# Reshaping a Minibinder for an Asp23/Gls24 Family Protein

The target is an Asp23/Gls24 family envelope stress response protein from Nocardiopsis, possibly only one domain of it.

Target sequence: MNPSRGSSEADASRPDGGAGSADASTGAEEGHRRERTAREIADRVRGLSDVADLSAGAFRTITTFTPGDRIEGVAVREDDVAIGVVLRCGRPIPEVAAEIRALVAPMAPGRRVDVSVEDVVADVPDRA

Starting binder sequence: QRRRRFRFRLRLNVTEGRFDKKILKKLAEFLQELSELVKDEEELQEMIKQLIKQFEKEIASLAA

Everything said here about structure and binding is inferred by computation, not observed in an experiment.

## The paired strands

The first design makes two swaps in the binder's first strand, R4H and R7H. With R4H and R7H, binding is predicted to come out far weaker than for the current lead, which is still the starting design. In that lead, Arg4 pairs through its backbone with the target's Val124, while Arg7 forms a salt bridge with Asp119 and packs against Asp119 and Val121. The model finds no reliable placement for either histidine. One likely cost is charge: histidine is mostly neutral at ordinary pH, so it answers Asp119 less well than arginine. The starting design remains the lead.

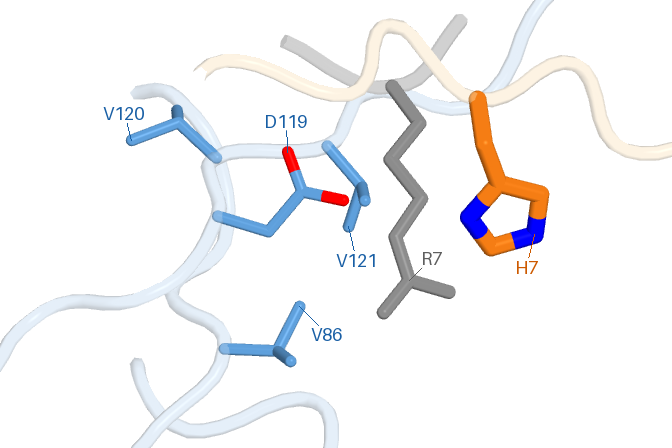
Close-up of R7H, with the old side chain in gray, the new one in orange and the target's Val86, Asp119, Val120 and Val121 in blue. Only one of the repeated predictions is pictured each time, with dashes for its possible hydrogen bonds; some don't hold up in repeat predictions, and the text doesn't count them.

The next design combines R3L in the first strand with L12T in the second. Against the target, this variant is predicted to perform worse than the current lead. Arg3 hydrogen-bonds to the backbone of the target's Asp123 and packs on that residue; Leu3 rests on Pro125 instead. Thr12 keeps the backbone pairing with Val117 that Leu12 had. A plausible reason for the loss is that leucine removes a positive charge from a stretch of target containing Asp123 and Asp126. Neither swap is kept.

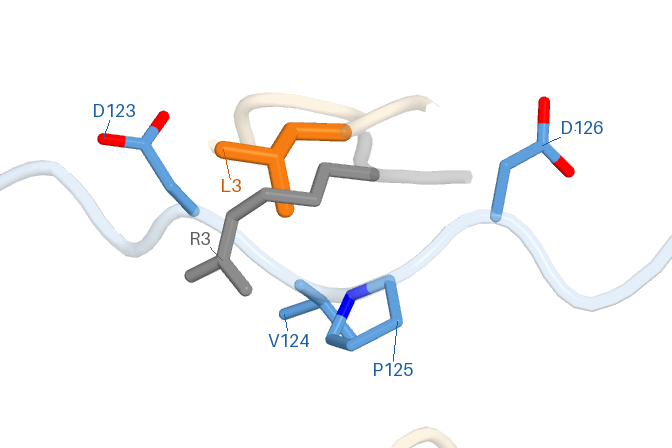
Close-up of R3L beside the target's Asp123, Val124, Pro125 and Asp126.

## The second helix and the Phe19 loop

Now the second helix takes two swaps, Q54L and E58Y. Within the binder, these changes are predicted to decrease its affinity for the target sharply. Gln54 packs on the target's Pro92 and hydrogen-bonds to the backbone of Ile93. Leu54 still covers Pro92 but, with no polar group in its side chain, cannot make that hydrogen bond, which may be part of the cost. Position 58 touches Pro94 both before and after, so its contacts say little. The lead stands.

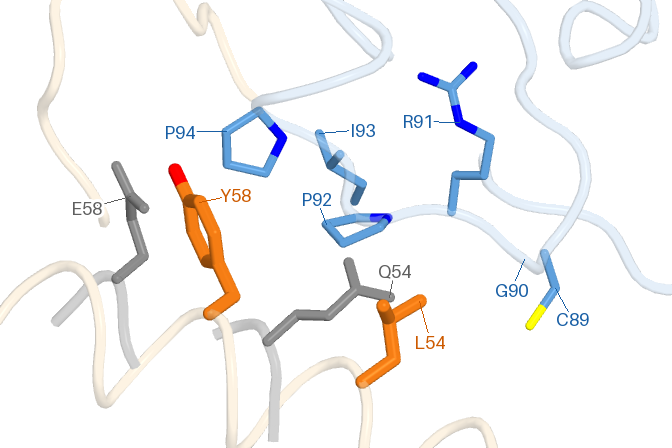
Close-up of Q54L and E58Y near the target's Cys89, Gly90, Arg91, Pro92, Ile93 and Pro94.

The next design joins F19R, in the loop after the second strand, to E43F in the second helix. Binding-wise, the variant is predicted to be badly impaired relative to the current lead. Phe19 sits on the target's Ile93 and Pro94, and Glu43 lies against Pro125. Neither replacement holds a steady contact with the target. At position 19, a charged arginine is probably a poor substitute for an aromatic ring on a largely nonpolar patch. The starting design is still the one to beat.

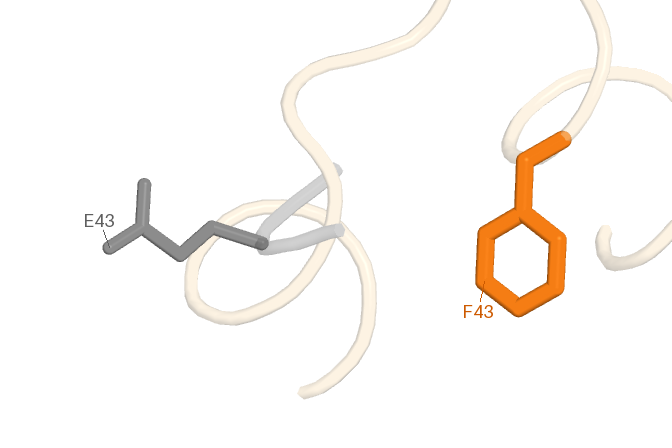
Close-up of E43F, with the old binder laid onto the new pose and no target residue close enough to be drawn.

## The strands and their loops

First strand and following loop: R4F and L10R in the binder — predicted to weaken binding to the target greatly, compared with the current lead. Arg4 pairs with the target's Val124 through its backbone. Leu10 does the same with Glu118, and its side chain packs on Val120. The model gives no dependable position for either new residue, so the new contacts cannot be read. Putting a charged arginine where leucine met a valine is one likely problem. Both swaps are dropped.

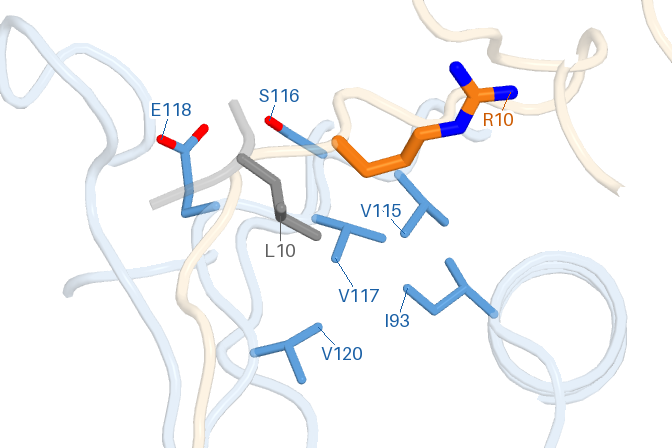
Close-up of L10R, with the variant laid onto the earlier design's pose near the target's Ile93, Val115, Ser116, Val117, Glu118 and Val120.

The next design carries N13E in the second strand and F19Y in the loop beyond it. The variant probably binds far less strongly than the current lead. Asn13 only grazes the target's Val115 and Ser116, and Glu13 does the same. Tyr19 keeps Phe19's contact with Pro94 but loses the one with Ile93. With so little change in contact, the size of the predicted drop is not well explained, though a new negative charge near the target's Asp114 may contribute. The lead is unchanged.

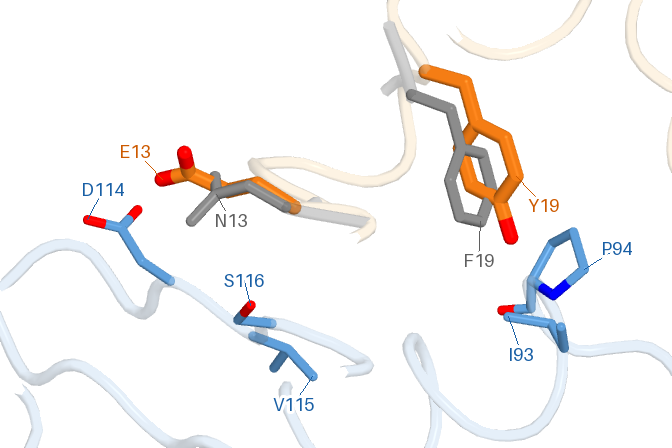
Close-up of F19Y and N13E near the target's Ile93, Pro94, Asp114, Val115 and Ser116.

F19Y returns in the next design, this time alongside F8Y in the loop after the first strand. With F8Y and F19Y, binding is predicted to come out weaker than for the current lead. Phe8 pairs with the target's Val120 through its backbone and also packs on it; Tyr8 keeps the pairing but not the packing. Tyr19 is left with only a light touch on Pro94. Tyrosine's added hydroxyl may suit these nonpolar surroundings less well than phenylalanine's plain ring. The starting design stays in front.

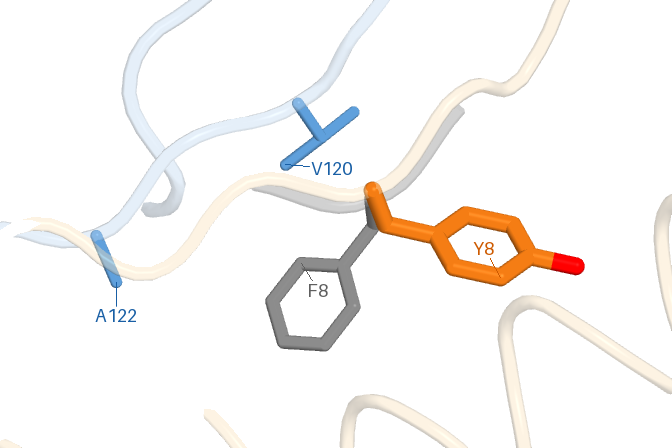
Close-up of F8Y beside the target's Val120 and Ala122.

The next design places two tyrosines, R5Y in the first strand and E16Y in the loop after the second. Against the target, it is predicted to perform far worse than the current lead. Arg5 forms a salt bridge with the target's Asp123 and packs on Val121, although it also sits near the like-charged Arg88. Tyr5 keeps only the valine contact. Glu16 loosely approaches Arg101, Arg112 and Asp114, while Tyr16 finds no stable partner. Losing charge at both positions probably hurts, even though the binder's Arg3 now forms a salt bridge with Asp123. Neither tyrosine is carried forward.

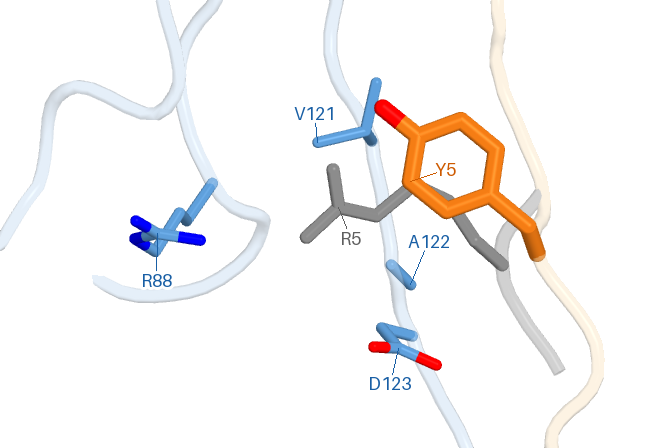
Close-up of R5Y near the target's Arg88, Val121, Ala122 and Asp123.

The next design pairs R3K in the first strand with R9G in the following loop. Within the binder, these changes are predicted to increase its affinity for the target, beating the current lead. Lys3 gives up Arg3's contacts with Asp123 and packs on Val124. Gly9 loses Arg9's salt bridge with Asp119, though its backbone hydrogen-bonds to that same residue. Meanwhile Phe8 gains packing on the target's Cys89 and Val121, and this added nonpolar contact may help offset the lost salt bridge. The two swaps are not separated, so neither can claim the gain. This design becomes the current lead, carrying Lys3 and Gly9 forward.

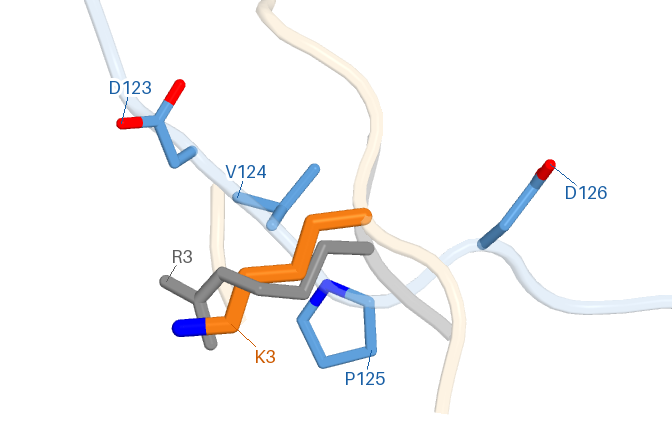
Close-up of R3K near the target's Asp123, Val124, Pro125 and Asp126.

With that background, the next design makes R4S in the first strand and E58D in the second helix. Binding-wise, the variant is predicted to be severely impaired relative to the current lead. Arg4 had both paired with and packed on the target's Val124; Ser4 has no lasting contact, perhaps because its side chain is too small to replace arginine's. Asp58 actually gains contacts, packing on Ile93 and Pro94 and hydrogen-bonding to the backbone of Ile93. But the whole binder shifts, and Lys3 loses its place on Val124. The lead keeps Arg4 and Glu58.

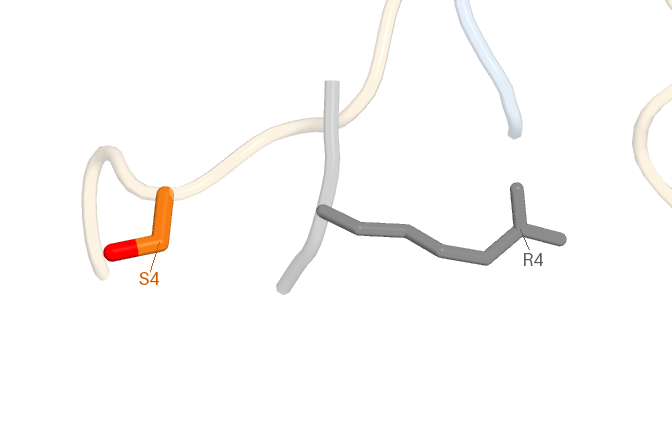
Close-up of R4S, with the old binder laid onto the new pose and no target residue close enough to be drawn.

Loop between the strands: F8Y and R11F in the binder — predicted to weaken binding to the target greatly, compared with the current lead. Phe8 now packs among the target's Cys89, Val120, Val121 and Ala122, while Arg11 forms a salt bridge with Glu118. The model cannot place either replacement with confidence. Phenylalanine has no charge with which to answer Glu118, which is a likely part of the loss. The lead passes through unaltered.

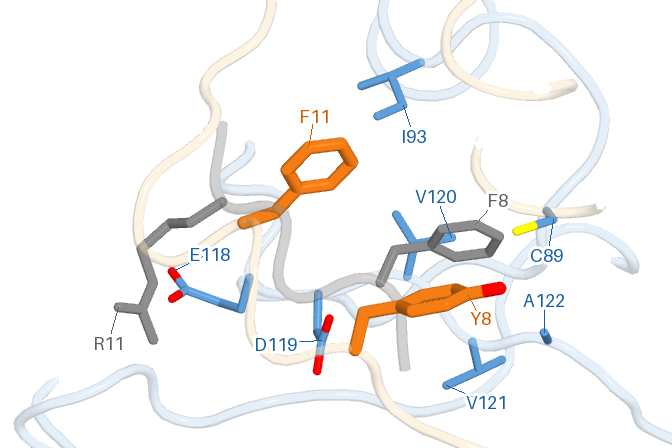
Close-up of F8Y and R11F near the target's Cys89, Ile93, Glu118, Asp119, Val120, Val121 and Ala122.

Position 8 changes again in the next design, with F8L in the loop and N13P in the second strand. The variant probably binds far less strongly than the current lead. Leu8 is nonpolar like Phe8 but lacks the aromatic ring that packs among those four target residues. Asn13 makes only slight contact with Val115 and Ser116. Neither new residue has a trustworthy modelled position. Proline may be the more disruptive partner, since it lacks the backbone N–H that strands use for pairing, but the design cannot settle that. Both swaps are set aside.

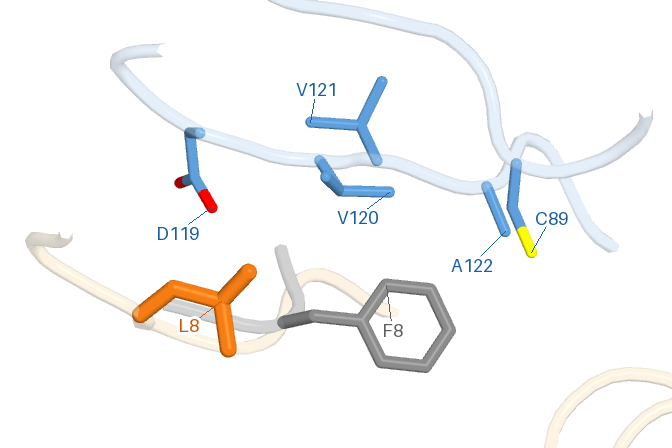
Close-up of F8L, with the variant laid onto the earlier design's pose near the target's Cys89, Asp119, Val120, Val121 and Ala122.

The next design combines Q1S, at the very start of the binder, with L12F in the second strand. With Q1S and L12F, binding is predicted to come out far stronger than for the current lead. Residue 1 has no steady contact with the target as either glutamine or serine. Phe12 keeps Leu12's backbone pairing and packing with Val117, and adds packing on Ile93. Nearby, Asn13 and Thr15 gain hydrogen bonds to the target's Asp114, and Glu16 gains a salt bridge with Arg101. The larger aromatic side chain probably helps by covering more nonpolar surface, although L12F was not tested alone. Ser1 and Phe12 join Lys3 and Gly9 in the new current lead.

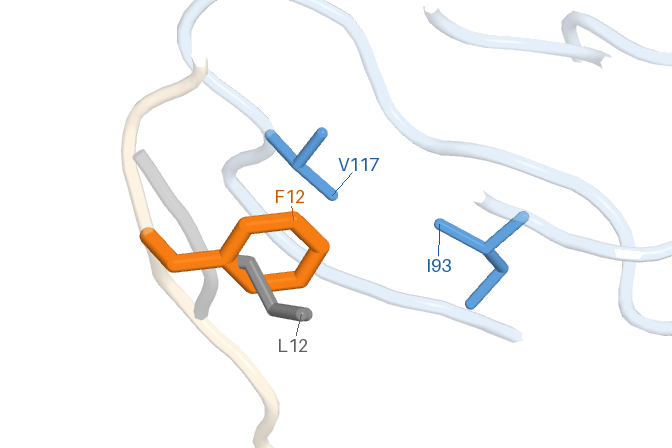
Close-up of L12F beside the target's Ile93 and Val117.

The next design returns to the loop between the strands with F8W and R11G. Against the target, it is predicted to perform far worse than the current lead. Phe8 still packs among Cys89, Val120, Val121 and Ala122, and Arg11 still forms its salt bridge with Glu118. Neither Trp8 nor Gly11 settles into a position the model trusts. Glycine certainly removes the charge facing Glu118, and tryptophan may simply be too large for the space Phe8 occupies. The lead holds.

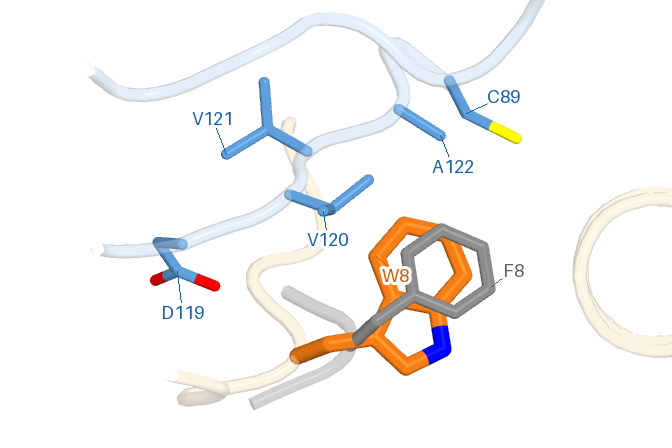
Close-up of F8W near the target's Cys89, Asp119, Val120, Val121 and Ala122.

The next design makes L10M in that same loop and E16S in the loop after the second strand. Within the binder, these changes are predicted to decrease its affinity for the target sharply. Met10 reproduces Leu10's contacts: backbone hydrogen bonds with Asp119 and packing on Val120. Glu16, by contrast, had a salt bridge with Arg101, packing on Arg112 and hydrogen bonds with Val113, and Ser16 keeps none of them. Losing the negative charge opposite Arg101 is a likely cause. The lead retains Leu10 and Glu16.

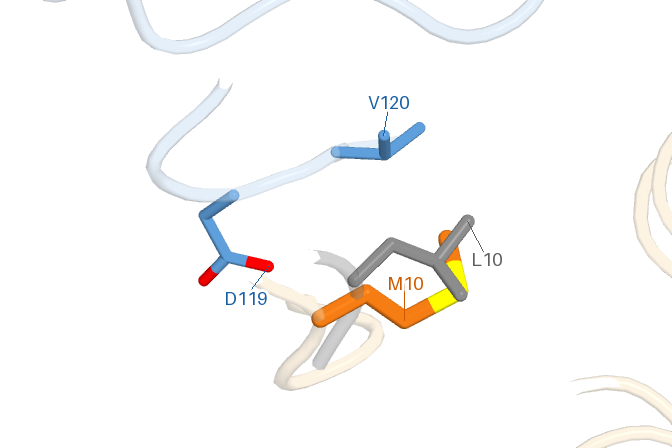
Close-up of L10M beside the target's Asp119 and Val120.

## Back to the second helix and the first strand

The next design changes two positions in the second helix, E42F and L51K. Binding-wise, the variant is predicted to be severely impaired relative to the current lead. Glu42 barely reaches the target's Arg127, whereas Leu51 packs on Cys89 and Ile93. The model is unsure where either new side chain goes. Lysine's charge is probably unwelcome where leucine met nonpolar neighbors. Neither swap is adopted.

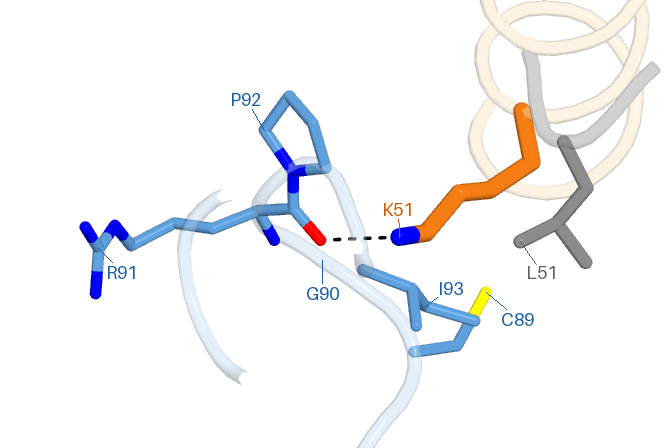
Close-up of L51K near the target's Cys89, Gly90, Arg91, Pro92 and Ile93.

First strand and following loop: K3M and L10M in the binder — predicted to weaken binding to the target greatly, compared with the current lead. Met3 touches more of the target than Lys3 did, reaching Asp123 and Pro125 as well as Val124. Met10, however, loses Leu10's packing on Val120 and its backbone bonds with Asp119, and Phe8 gives up its contacts with Cys89 and Val121. The extra contacts at position 3 evidently do not compensate, and the lost positive charge may matter there. Lys3 and Leu10 stay.

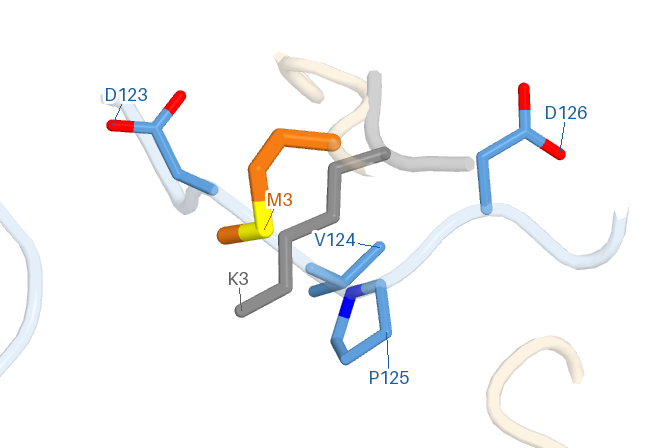
Close-up of K3M near the target's Asp123, Val124, Pro125 and Asp126.

The next design puts E43H and E58P into the second helix. The variant probably binds far less strongly than the current lead. Glu43 only brushes the target's Val124 and Pro125, while His43 packs more firmly on Pro125. Glu58 rests on Pro94, but Pro58 makes no steady contact. Proline also tends to disturb helices because it lacks a backbone N–H, a probable source of trouble here. The lead is not replaced.

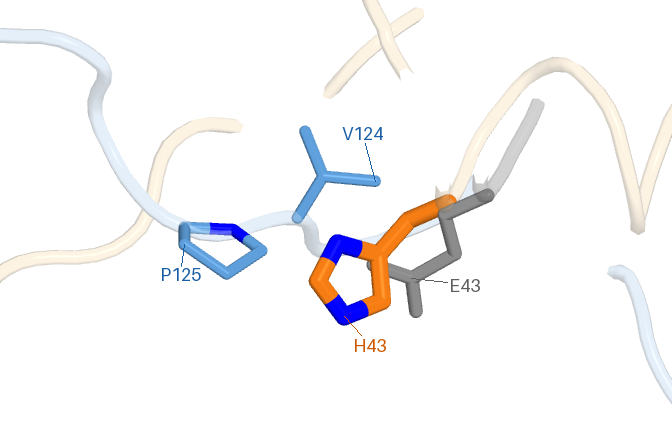
Close-up of E43H beside the target's Val124 and Pro125.

## The best design

The overall best is the design that introduced Q1S and L12F on top of R3K and R9G. It is predicted to bind far more strongly than the starting design.

Final binder sequence: SRKRRFRFGLRFNVTEGRFDKKILKKLAEFLQELSELVKDEEELQEMIKQLIKQFEKEIASLAA

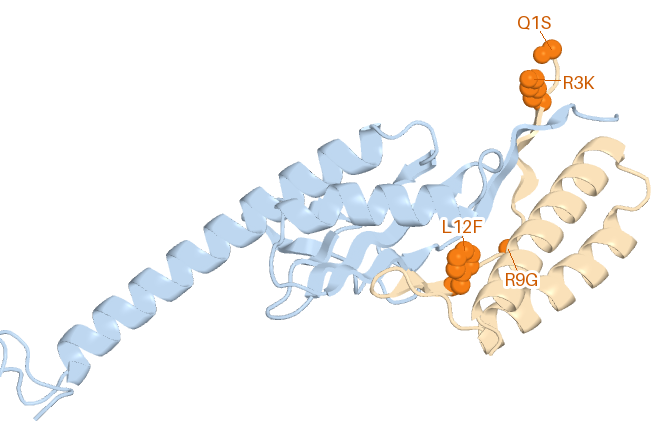
The whole final complex, with the target in pale blue, the binder in pale orange and the side chains that differ from the start as orange spheres.

## What this target wants from a binder

The predictions favor a first strand that pairs with the target's Val124 and Ala122 while offering positive charge to its acidic residues. Lysine is favored at position 3 over the neutral leucine and methionine, and arginine at positions 4, 5 and 7 over every replacement tried.

In the loop between the strands, Phe8 looks hard to replace: tyrosine, leucine and tryptophan all appear in weaker designs. Leu10 suits Val120, Arg11 answers Glu118, and Gly9 belongs to the improved background even though it gives up a salt bridge.

In the second strand, the predictions favor a large aromatic at position 12, against Ile93 and Val117, with asparagine kept at 13. Just beyond, Glu16 should keep its negative charge for Arg101, and Phe19 its plain aromatic ring near Pro94.

On the second helix, Leu51 should stay nonpolar against Cys89 and Ile93, and Gln54 should keep its hydrogen bond to Ile93. Glu43 and Glu58 also fared better than their replacements, though their contacts do not clearly show why.

What to avoid, then, is charge on the nonpolar patches, loss of charge opposite Asp123, Glu118 or Arg101, and proline within the strand or helix. Because every design changed two positions at once, these remain leanings about single residues, not settled rules.